# Editing a nanobody against a DUF3805 protein

We begin with a 120-residue nanobody that has no settled place on its target: the prediction cannot say with confidence how the two sit together. The target is a DUF3805 domain-containing protein from Gammaproteobacteria. Every structure here is computed, and so is every binding outcome; nothing has been measured.

Here is the target: MNQFYGKNWKIDLLPDWTGEHEEECSLVFHSEGIGALQISSYSKDGAVTDEDLKGLAQEHLEAGAKLIDVEAGDFKGFTLAFGVKGEFWQLWYVANGPRALFMTYNCDESDRADLPPTF

And here is the starting nanobody: DVQLVESGGGLVQAGGSLRLSCAASGFTDSKDRMYWGRQAPGKGREWVSMITARNGSAAYASSVKGRFTISRDNAKNTLYLQMNNLKPEDTALYYCAKMNTESFTPYMSWGQGTQVTVSS

Folding the sequences together gives this model.
Amino acid sequence: MNQFYGKNWKIDLLPDWTGEHEEECSLVFHSEGIGALQISSYSKDGAVTDEDLKGLAQEHLEAGAKLIDVEAGDFKGFTLAFGVKGEFWQLWYVANGPRALFMTYNCDESDRADLPPTF
Amino acid sequence: DVQLVESGGGLVQAGGSLRLSCAASGFTDSKDRMYWGRQAPGKGREWVSMITARNGSAAYASSVKGRFTISRDNAKNTLYLQMNNLKPEDTALYYCAKMNTESFTPYMSWGQGTQVTVSS
Repeated sequence: MNQFYGKNWKIDLLPDWTGEHEEECSLVFHSEGIGALQISSYSKDGAVTDEDLKGLAQEHLEAGAKLIDVEAGDFKGFTLAFGVKGEFWQLWYVANGPRALFMTYNCDESDRADLPPTF
Repeated sequence: DVQLVESGGGLVQAGGSLRLSCAASGFTDSKDRMYWGRQAPGKGREWVSMITARNGSAAYASSVKGRFTISRDNAKNTLYLQMNNLKPEDTALYYCAKMNTESFTPYMSWGQGTQVTVSS
């Protein structure tokens, strides 16, 4: 397993998954072009609360999204998923103290079984 | 909203080359990630290549690495895909896509695509 590090986080990459850092986020993708995971990190003064995370997801909540509690290492929060125009999307909104991660995974719906690396 | 228009597709013999272009209107921030994808008939869409914003790290699917090169011309708001040593397996509708990176409700914009057909 290869470890891929951001400023305030790390994940283990399965074989065939590659990570690259960009100016605003990090990108993790499958070498065969199946899907892509995007990781963005944020900080605030004081602890990130559940209300802060839900605020980030407000458009999805107003559309009736079902939030599922999730833990990803030291980060805790929720995930949600949806399909649109033949794409599968999964989003994570998680925090650890004053740090938050927003993560997105998308792929063609026909490739849904090829999920991103676990956290 | 951004609009994406691809061009440069066509019929080419195996081993040949094509250069695809994607003209983007509404490009106001070079922070958005750009992609080339493709879809063969009866198959799912696959990502072919991606390029990051201004400083241009590029990533490639293993099936095209070493043969395809992504680039962008920020002055022309245009994304390019140089395709060399084309194979019949590269036959597909090629489209460019943009994913906004500053939204917590992400979405993807696609062009209509340009057909590439590689004959043996």

Numbering runs sequentially along each chain, without an antibody scheme. Every edit is to the binder, and each variant is built from and compared with the best design so far, which we call the reference.

## S103F and T105K

According to the prediction, the S103F and T105K variant binds worse than the starting design. Two small hydroxyl side chains in CDR3 give way to an aromatic ring and a long, positively charged chain. Neither design has a reliable pose, so contacts cannot tell us why. We keep the start as our reference.

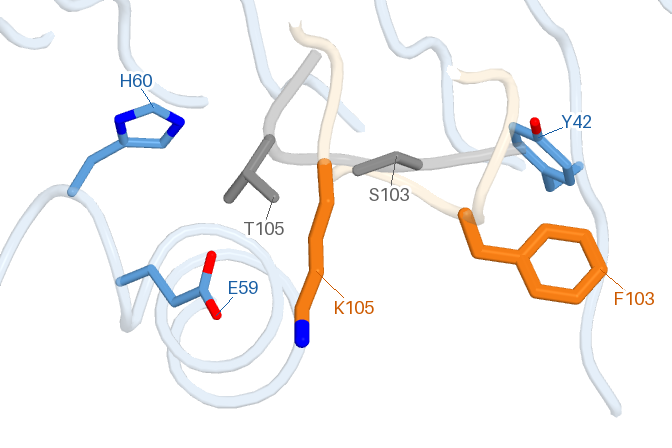
S103F and T105K, with old side chains in gray, new ones in orange, and target Y42, E59 and H60 in blue. Each close-up shows one of several predicted models, with close polar atoms joined by dashes; the text counts only contacts that most of the models share.

## D29F, M50F and T101I

Set D29F, M50F and T101I against the reference, and the predicted advantage goes to the variant. Now we have a pose to read. In CDR2, binder F50 lies against target E20, L27 and F29, while I101 in CDR3 rests on target Q38. The binder's own F29, in CDR1, finds no lasting partner. Added hydrophobic surface against the target's strands may help, but we cannot credit any single edit. All three carry forward.

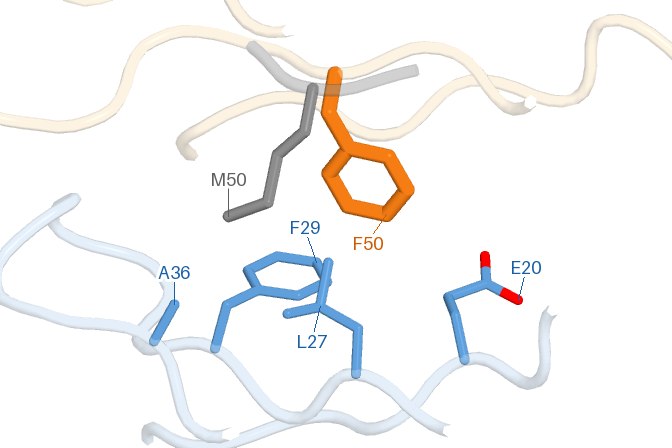
M50F beside target E20, L27, F29 and A36.

## F104L and Y107D

With F104L and Y107D, the nanobody is a far weaker predicted binder, and its pose becomes uncertain again. In the reference, F104 of CDR3 nestles among target Y42, L56 and F102, with a backbone hydrogen bond to target Y93. Binder Y107 only grazes target W89. Leucine probably fills that largely aromatic site less well, although the new charge at 107 could also be responsible. We keep neither edit.

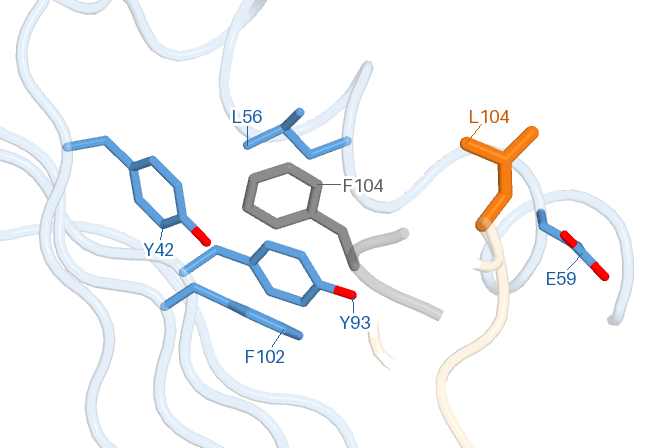
F104L, with the variant laid onto the earlier design's pose, among target Y42, L56, E59, Y93 and F102.

## N55R and M99P

The prediction has the N55R and M99P variant binding far better than the reference. In CDR2, N55 has no regular partner, whereas R55 reaches target E20, an acidic neighbor that suits arginine. In CDR3, proline gives up methionine's packing on target Q38 and W89, though it may stiffen the loop usefully.

The whole pose shifts. Binder K31 meets target E23, binder F50 leaves target L27, and binder W47 trades a backbone bond with target G33 for contacts with target I34 and D108. We cannot divide the credit, and both edits enter the reference.

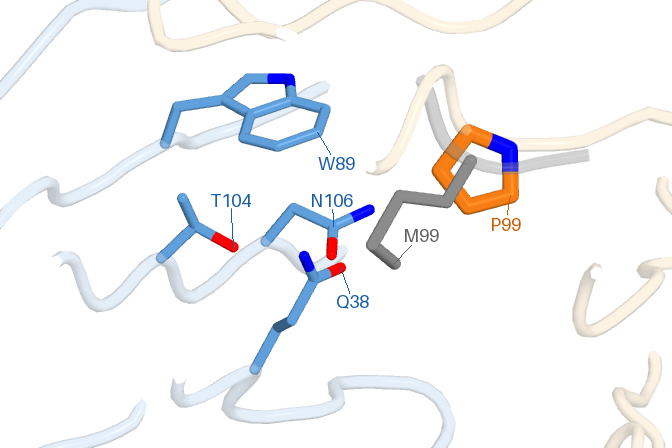
M99P near target Q38, W89, T104 and N106.

## F50M and I101T

F50M and I101T versus the reference: a tie in predicted binding. Methionine keeps the contact with target F29 but loses target I34 and A36. Threonine still leans on target Q38, without the backbone hydrogen bond that I101 makes. Elsewhere, binder W47 meets target C107 and binder W110 hydrogen-bonds to target E87, which may offset the losses. The reference stands.

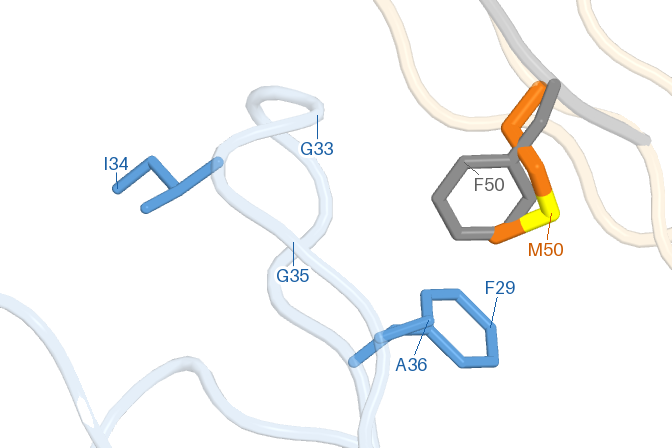
F50M beside target F29, G33, I34, G35 and A36.

## F29D and F50M

F29D with F50M makes a stronger predicted binder than the reference. Binder position 29 holds no steady contact either way, and position 50 again narrows its packing to target F29. Binder R45 gains a salt bridge to target D108 and binder A59 meets target E32, while binder W47 and T52 lose contacts. Aspartate may suit a position outside the interface better than phenylalanine, but the edit is not isolated. Both carry forward, restoring the starting residues there.

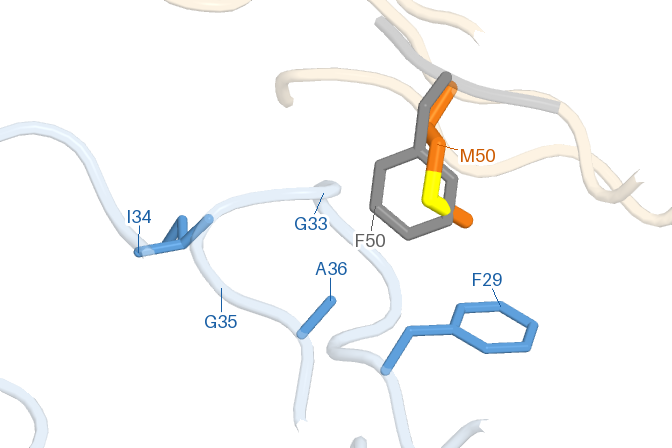
F50M with target F29 and the stretch from G33 to A36.

## M50F and I101V

By the prediction, the M50F and I101V variant binds worse than the reference. The direct partners stay the same: target F29 for position 50, and target Q38 and W89 for position 101. Those contacts do not explain the drop. Further away, binder W47 and T52 recover their contacts, but binder R45 loses its bridge to target D108, and binder A59 leaves target S31 and E32. That may be a poor exchange, and we keep the reference.

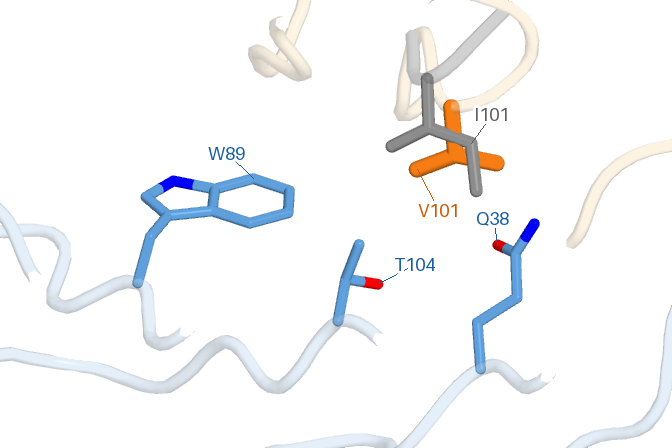
I101V near target Q38, W89 and T104.

## R33L and Y107S

Compare R33L and Y107S with the reference, and predicted binding favors the reference. R33, in CDR1, does two jobs: it lies along target L27 and A36, and it hydrogen-bonds to target Q38 and N106. Leucine has no polar tip and only brushes this surface. Binder position 107 skims target W89 as either residue. Binder W47 gains packing, but binder A59 and Y60 let go of target S31. The lost arginine is a plausible cause, though not an isolated one. Neither edit stays.

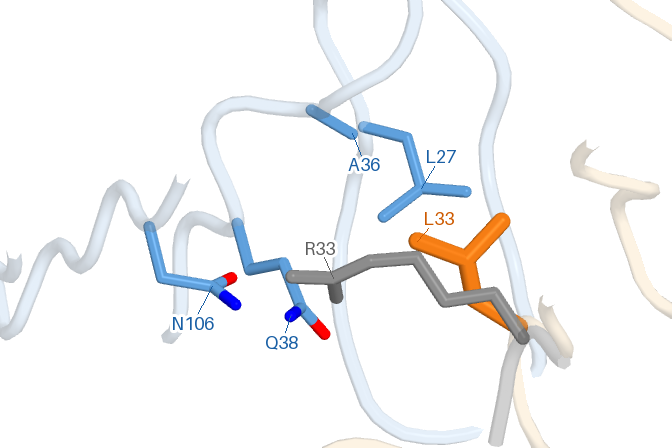
R33L facing target L27, A36, Q38 and N106.

## R33K and Y107Q

As a variant of the reference, R33K with Y107Q is a far weaker predicted binder. It cannot be placed reliably, so we have no new contacts to inspect. Lysine keeps the charge but lacks arginine's branched tip, which may be needed to reach both target Q38 and N106. Replacing Y107, with its light touch on target W89, could contribute too. The reference is unchanged.

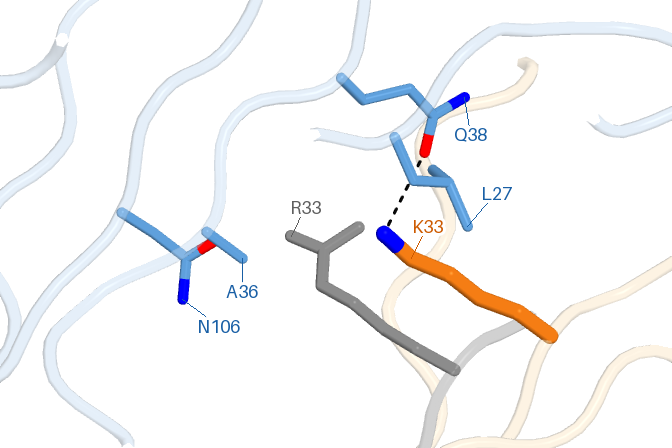
R33K with target L27, A36, Q38 and N106.

## S103N

According to the prediction, the S103N variant binds better than the reference. Serine at this CDR3 position has no consistent partner, while the longer asparagine hydrogen-bonds to E59 on a target helix. An amide is a natural donor to a carboxylate.

The neighbors adjust as well. Binder T105 leaves target E59 and bonds to target H60, binder P106 gains target F82, and binder I101 moves from target Q38 to F102. One edit seems to seat the whole loop better, and it joins the reference.

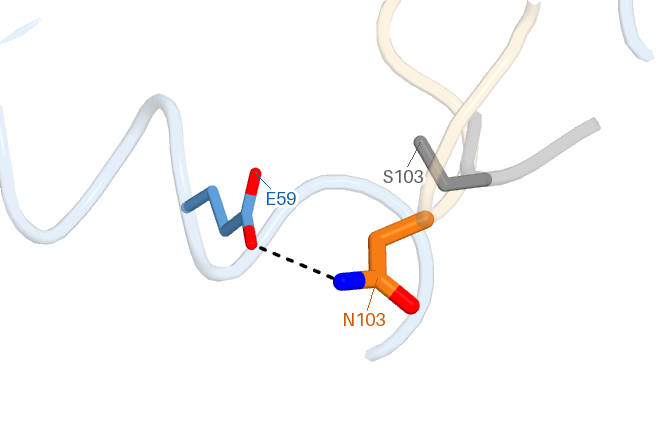
S103N beside target E59.

## R33A and T52R

R33A and T52R against the reference: a large predicted advantage to the reference. The variant has no dependable pose. Alanine cannot supply R33's hydrogen bonds to target Q38 and N106. In CDR2, the compact T52 bonds to target E20 and touches target F29, and arginine may be too long for that spot despite its complementary charge. Either edit could do the damage, and we discard both.

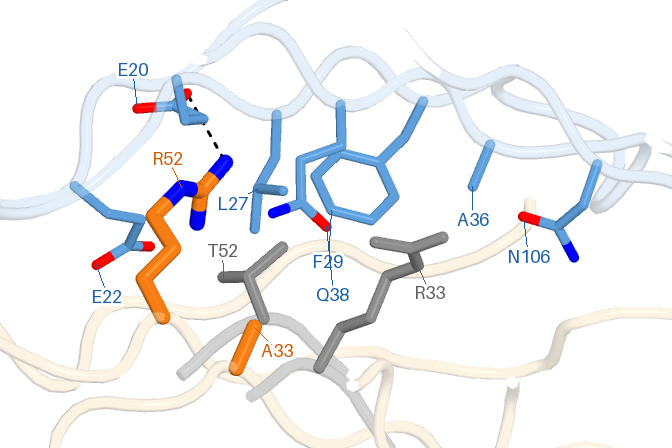
R33A and T52R among target E20, E22, L27, F29, A36, Q38 and N106.

## T52Y

T52Y alone gives a far weaker predicted binder than the reference. Tyrosine spreads over target E20, E22, L27 and F29, but threonine's hydrogen bond to E20 disappears. Binder M50 also loses target F29, binder A53 its backbone bond to target E22, and binder R45 its bridge to target E87. Notice that touching more residues need not help: the ring probably crowds its neighbors out of place. We keep threonine.

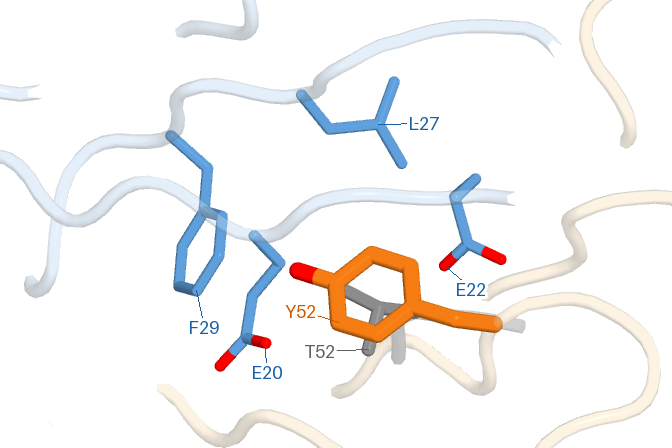
T52Y against target E20, E22, L27 and F29.

## R55G

The R55G variant is predicted to bind worse than the reference. Glycine has no side chain to lay against target E20, and neighboring binder R54 loses its backbone hydrogen bond to target E22. New packing by binder T52, A53 and S57 apparently fails to compensate. The cost may come from lost contact, lost charge or a looser CDR2. Arginine stays.

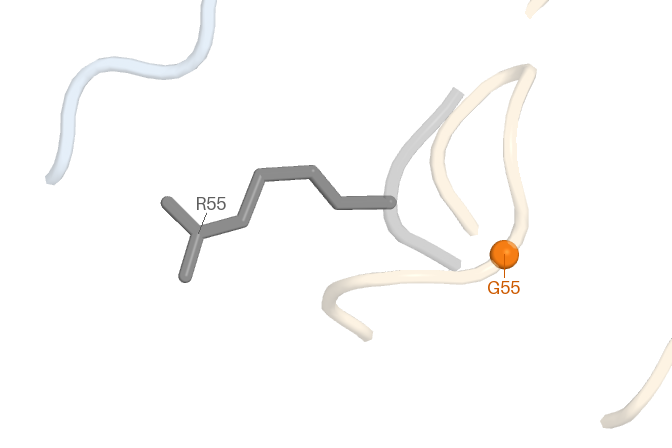
R55G, with the old binder laid onto the new pose and no target residue near enough to draw.

## R33L

Put R33L by itself against the reference, and the predicted advantage lies heavily with the reference. Leucine keeps target L27 but loses target A36 and the hydrogen bonds to target Q38 and N106. Over in CDR3, N103 and T105 lose their bonds to target E59 and H60. This time the edit is isolated, so we can attribute the loss to replacing R33, which we retain.

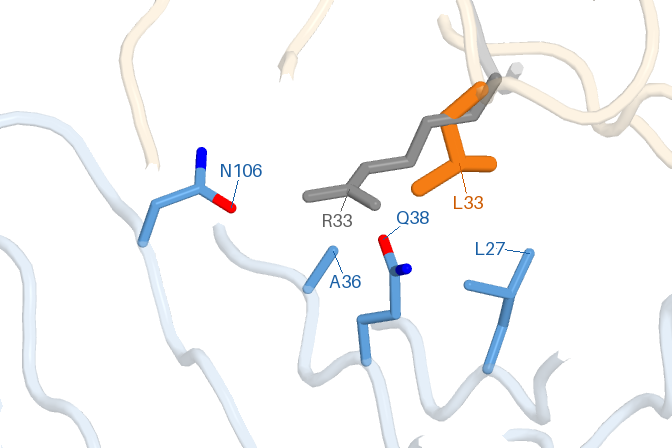
R33L alongside target L27, A36, Q38 and N106.

## Y35E and T105R

With Y35E and T105R, we get a weaker predicted binder than the reference. In CDR1, Y35 lightly touches target A36 and N106, while glutamate holds on to nothing. R105 forms a salt bridge with target E59 and still contacts target H60, but without threonine's hydrogen bond. Binder K31 gains a bridge to target E24, and binder R45 loses one to target E87. The new bridges are apparently not enough, and we cannot say which edit costs more. Neither is kept.

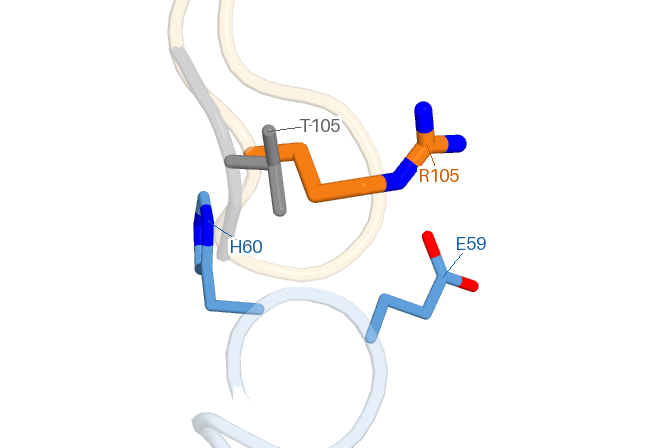
T105R beside target E59 and H60.

## R55G and N103G

In the prediction, the R55G and N103G variant binds worse than the reference. The glycines remove both the packing on target E20 and the hydrogen bond to target E59. Binder R54 again loses its backbone bond to target E22, although binder T52 and F104 gain some packing. The result agrees with the single edits at these positions, and the reference holds.

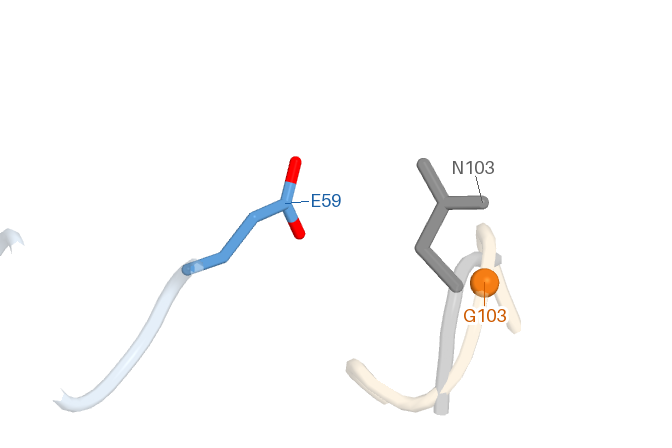
N103G next to target E59.

## R33I

R33I versus the reference: the reference leads by a wide margin in predicted binding. Isoleucine retains only target L27, giving up target A36, Q38 and N106, and binder R45 loses its bridge to target E87. As with leucine, a hydrophobic side chain seems able to imitate part of arginine's stem but nothing of its tip. We keep R33.

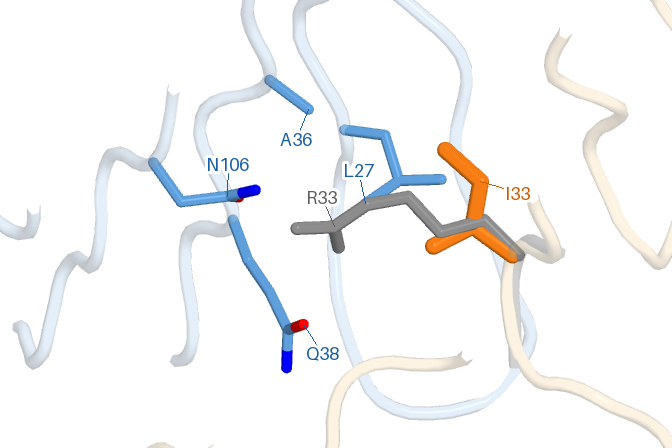
R33I facing target L27, A36, Q38 and N106.

## P106W

As a variant of the reference, P106W is a far weaker predicted binder. This CDR3 proline fits against target F82, W89, L91 and T104. Tryptophan keeps target W89 and T104 but exchanges the others for target Q38 and F102. Meanwhile, binder I101 loses target F102, and the loop's hydrogen bonds to target E59 and H60 vanish. Extra bulk, or the loss of proline's backbone constraint, probably unseats the loop. Proline stays.

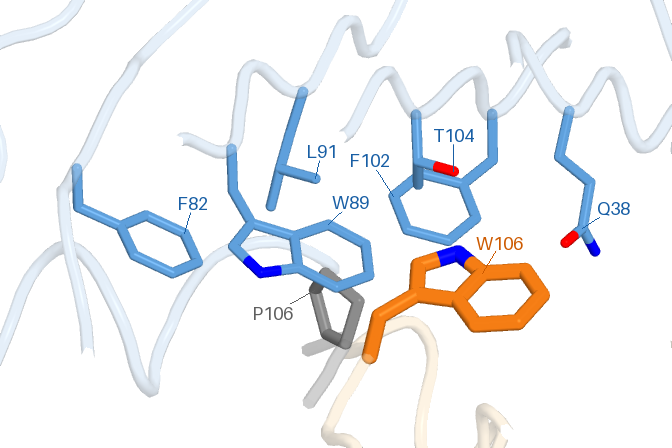
P106W among target Q38, F82, W89, L91, F102 and T104.

## The overall best design

The best design is the reference established by S103N. It differs from the start by N55R, M99P, T101I and S103N, has a confidently modelled interface, and is predicted to bind far better.

Here is its sequence: DVQLVESGGGLVQAGGSLRLSCAASGFTDSKDRMYWGRQAPGKGREWVSMITARRGSAAYASSVKGRFTISRDNAKNTLYLQMNNLKPEDTALYYCAKPNIENFTPYMSWGQGTQVTVSS

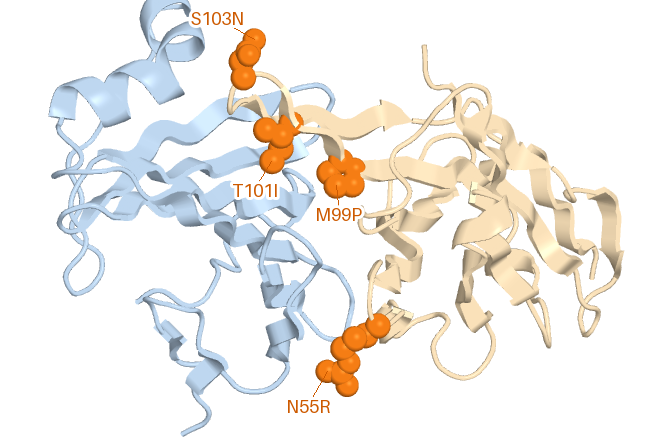
The whole final complex, with the target in pale blue, the binder in pale orange, and side chains that differ from the start as orange spheres.

## What this target wants from a binder

So what do the predictions favor? In CDR1, they favor arginine at 33, which combines packing on the target's strands with hydrogen bonds to target Q38 and N106. In CDR2, they favor a small hydroxyl side chain at 52 and arginine at 55, both facing target E20. Methionine suffices at binder position 50.

In CDR3, they favor asparagine at 103 and plausibly threonine at 105, bonding to target E59 and H60. Binder F104 and P106 cover the target's aromatic and aliphatic surface, with binder I101 alongside, though the evidence for F104 comes from a paired edit. Around this core, binder K31 and R45 form salt bridges with target acids, but no edit tests them.

The predictions argue against replacing binder R33, putting large rings at binder positions 52 or 106, and trimming contacting side chains to glycine. They favor side chains that fit their own site while leaving their neighbors' hydrogen bonds intact.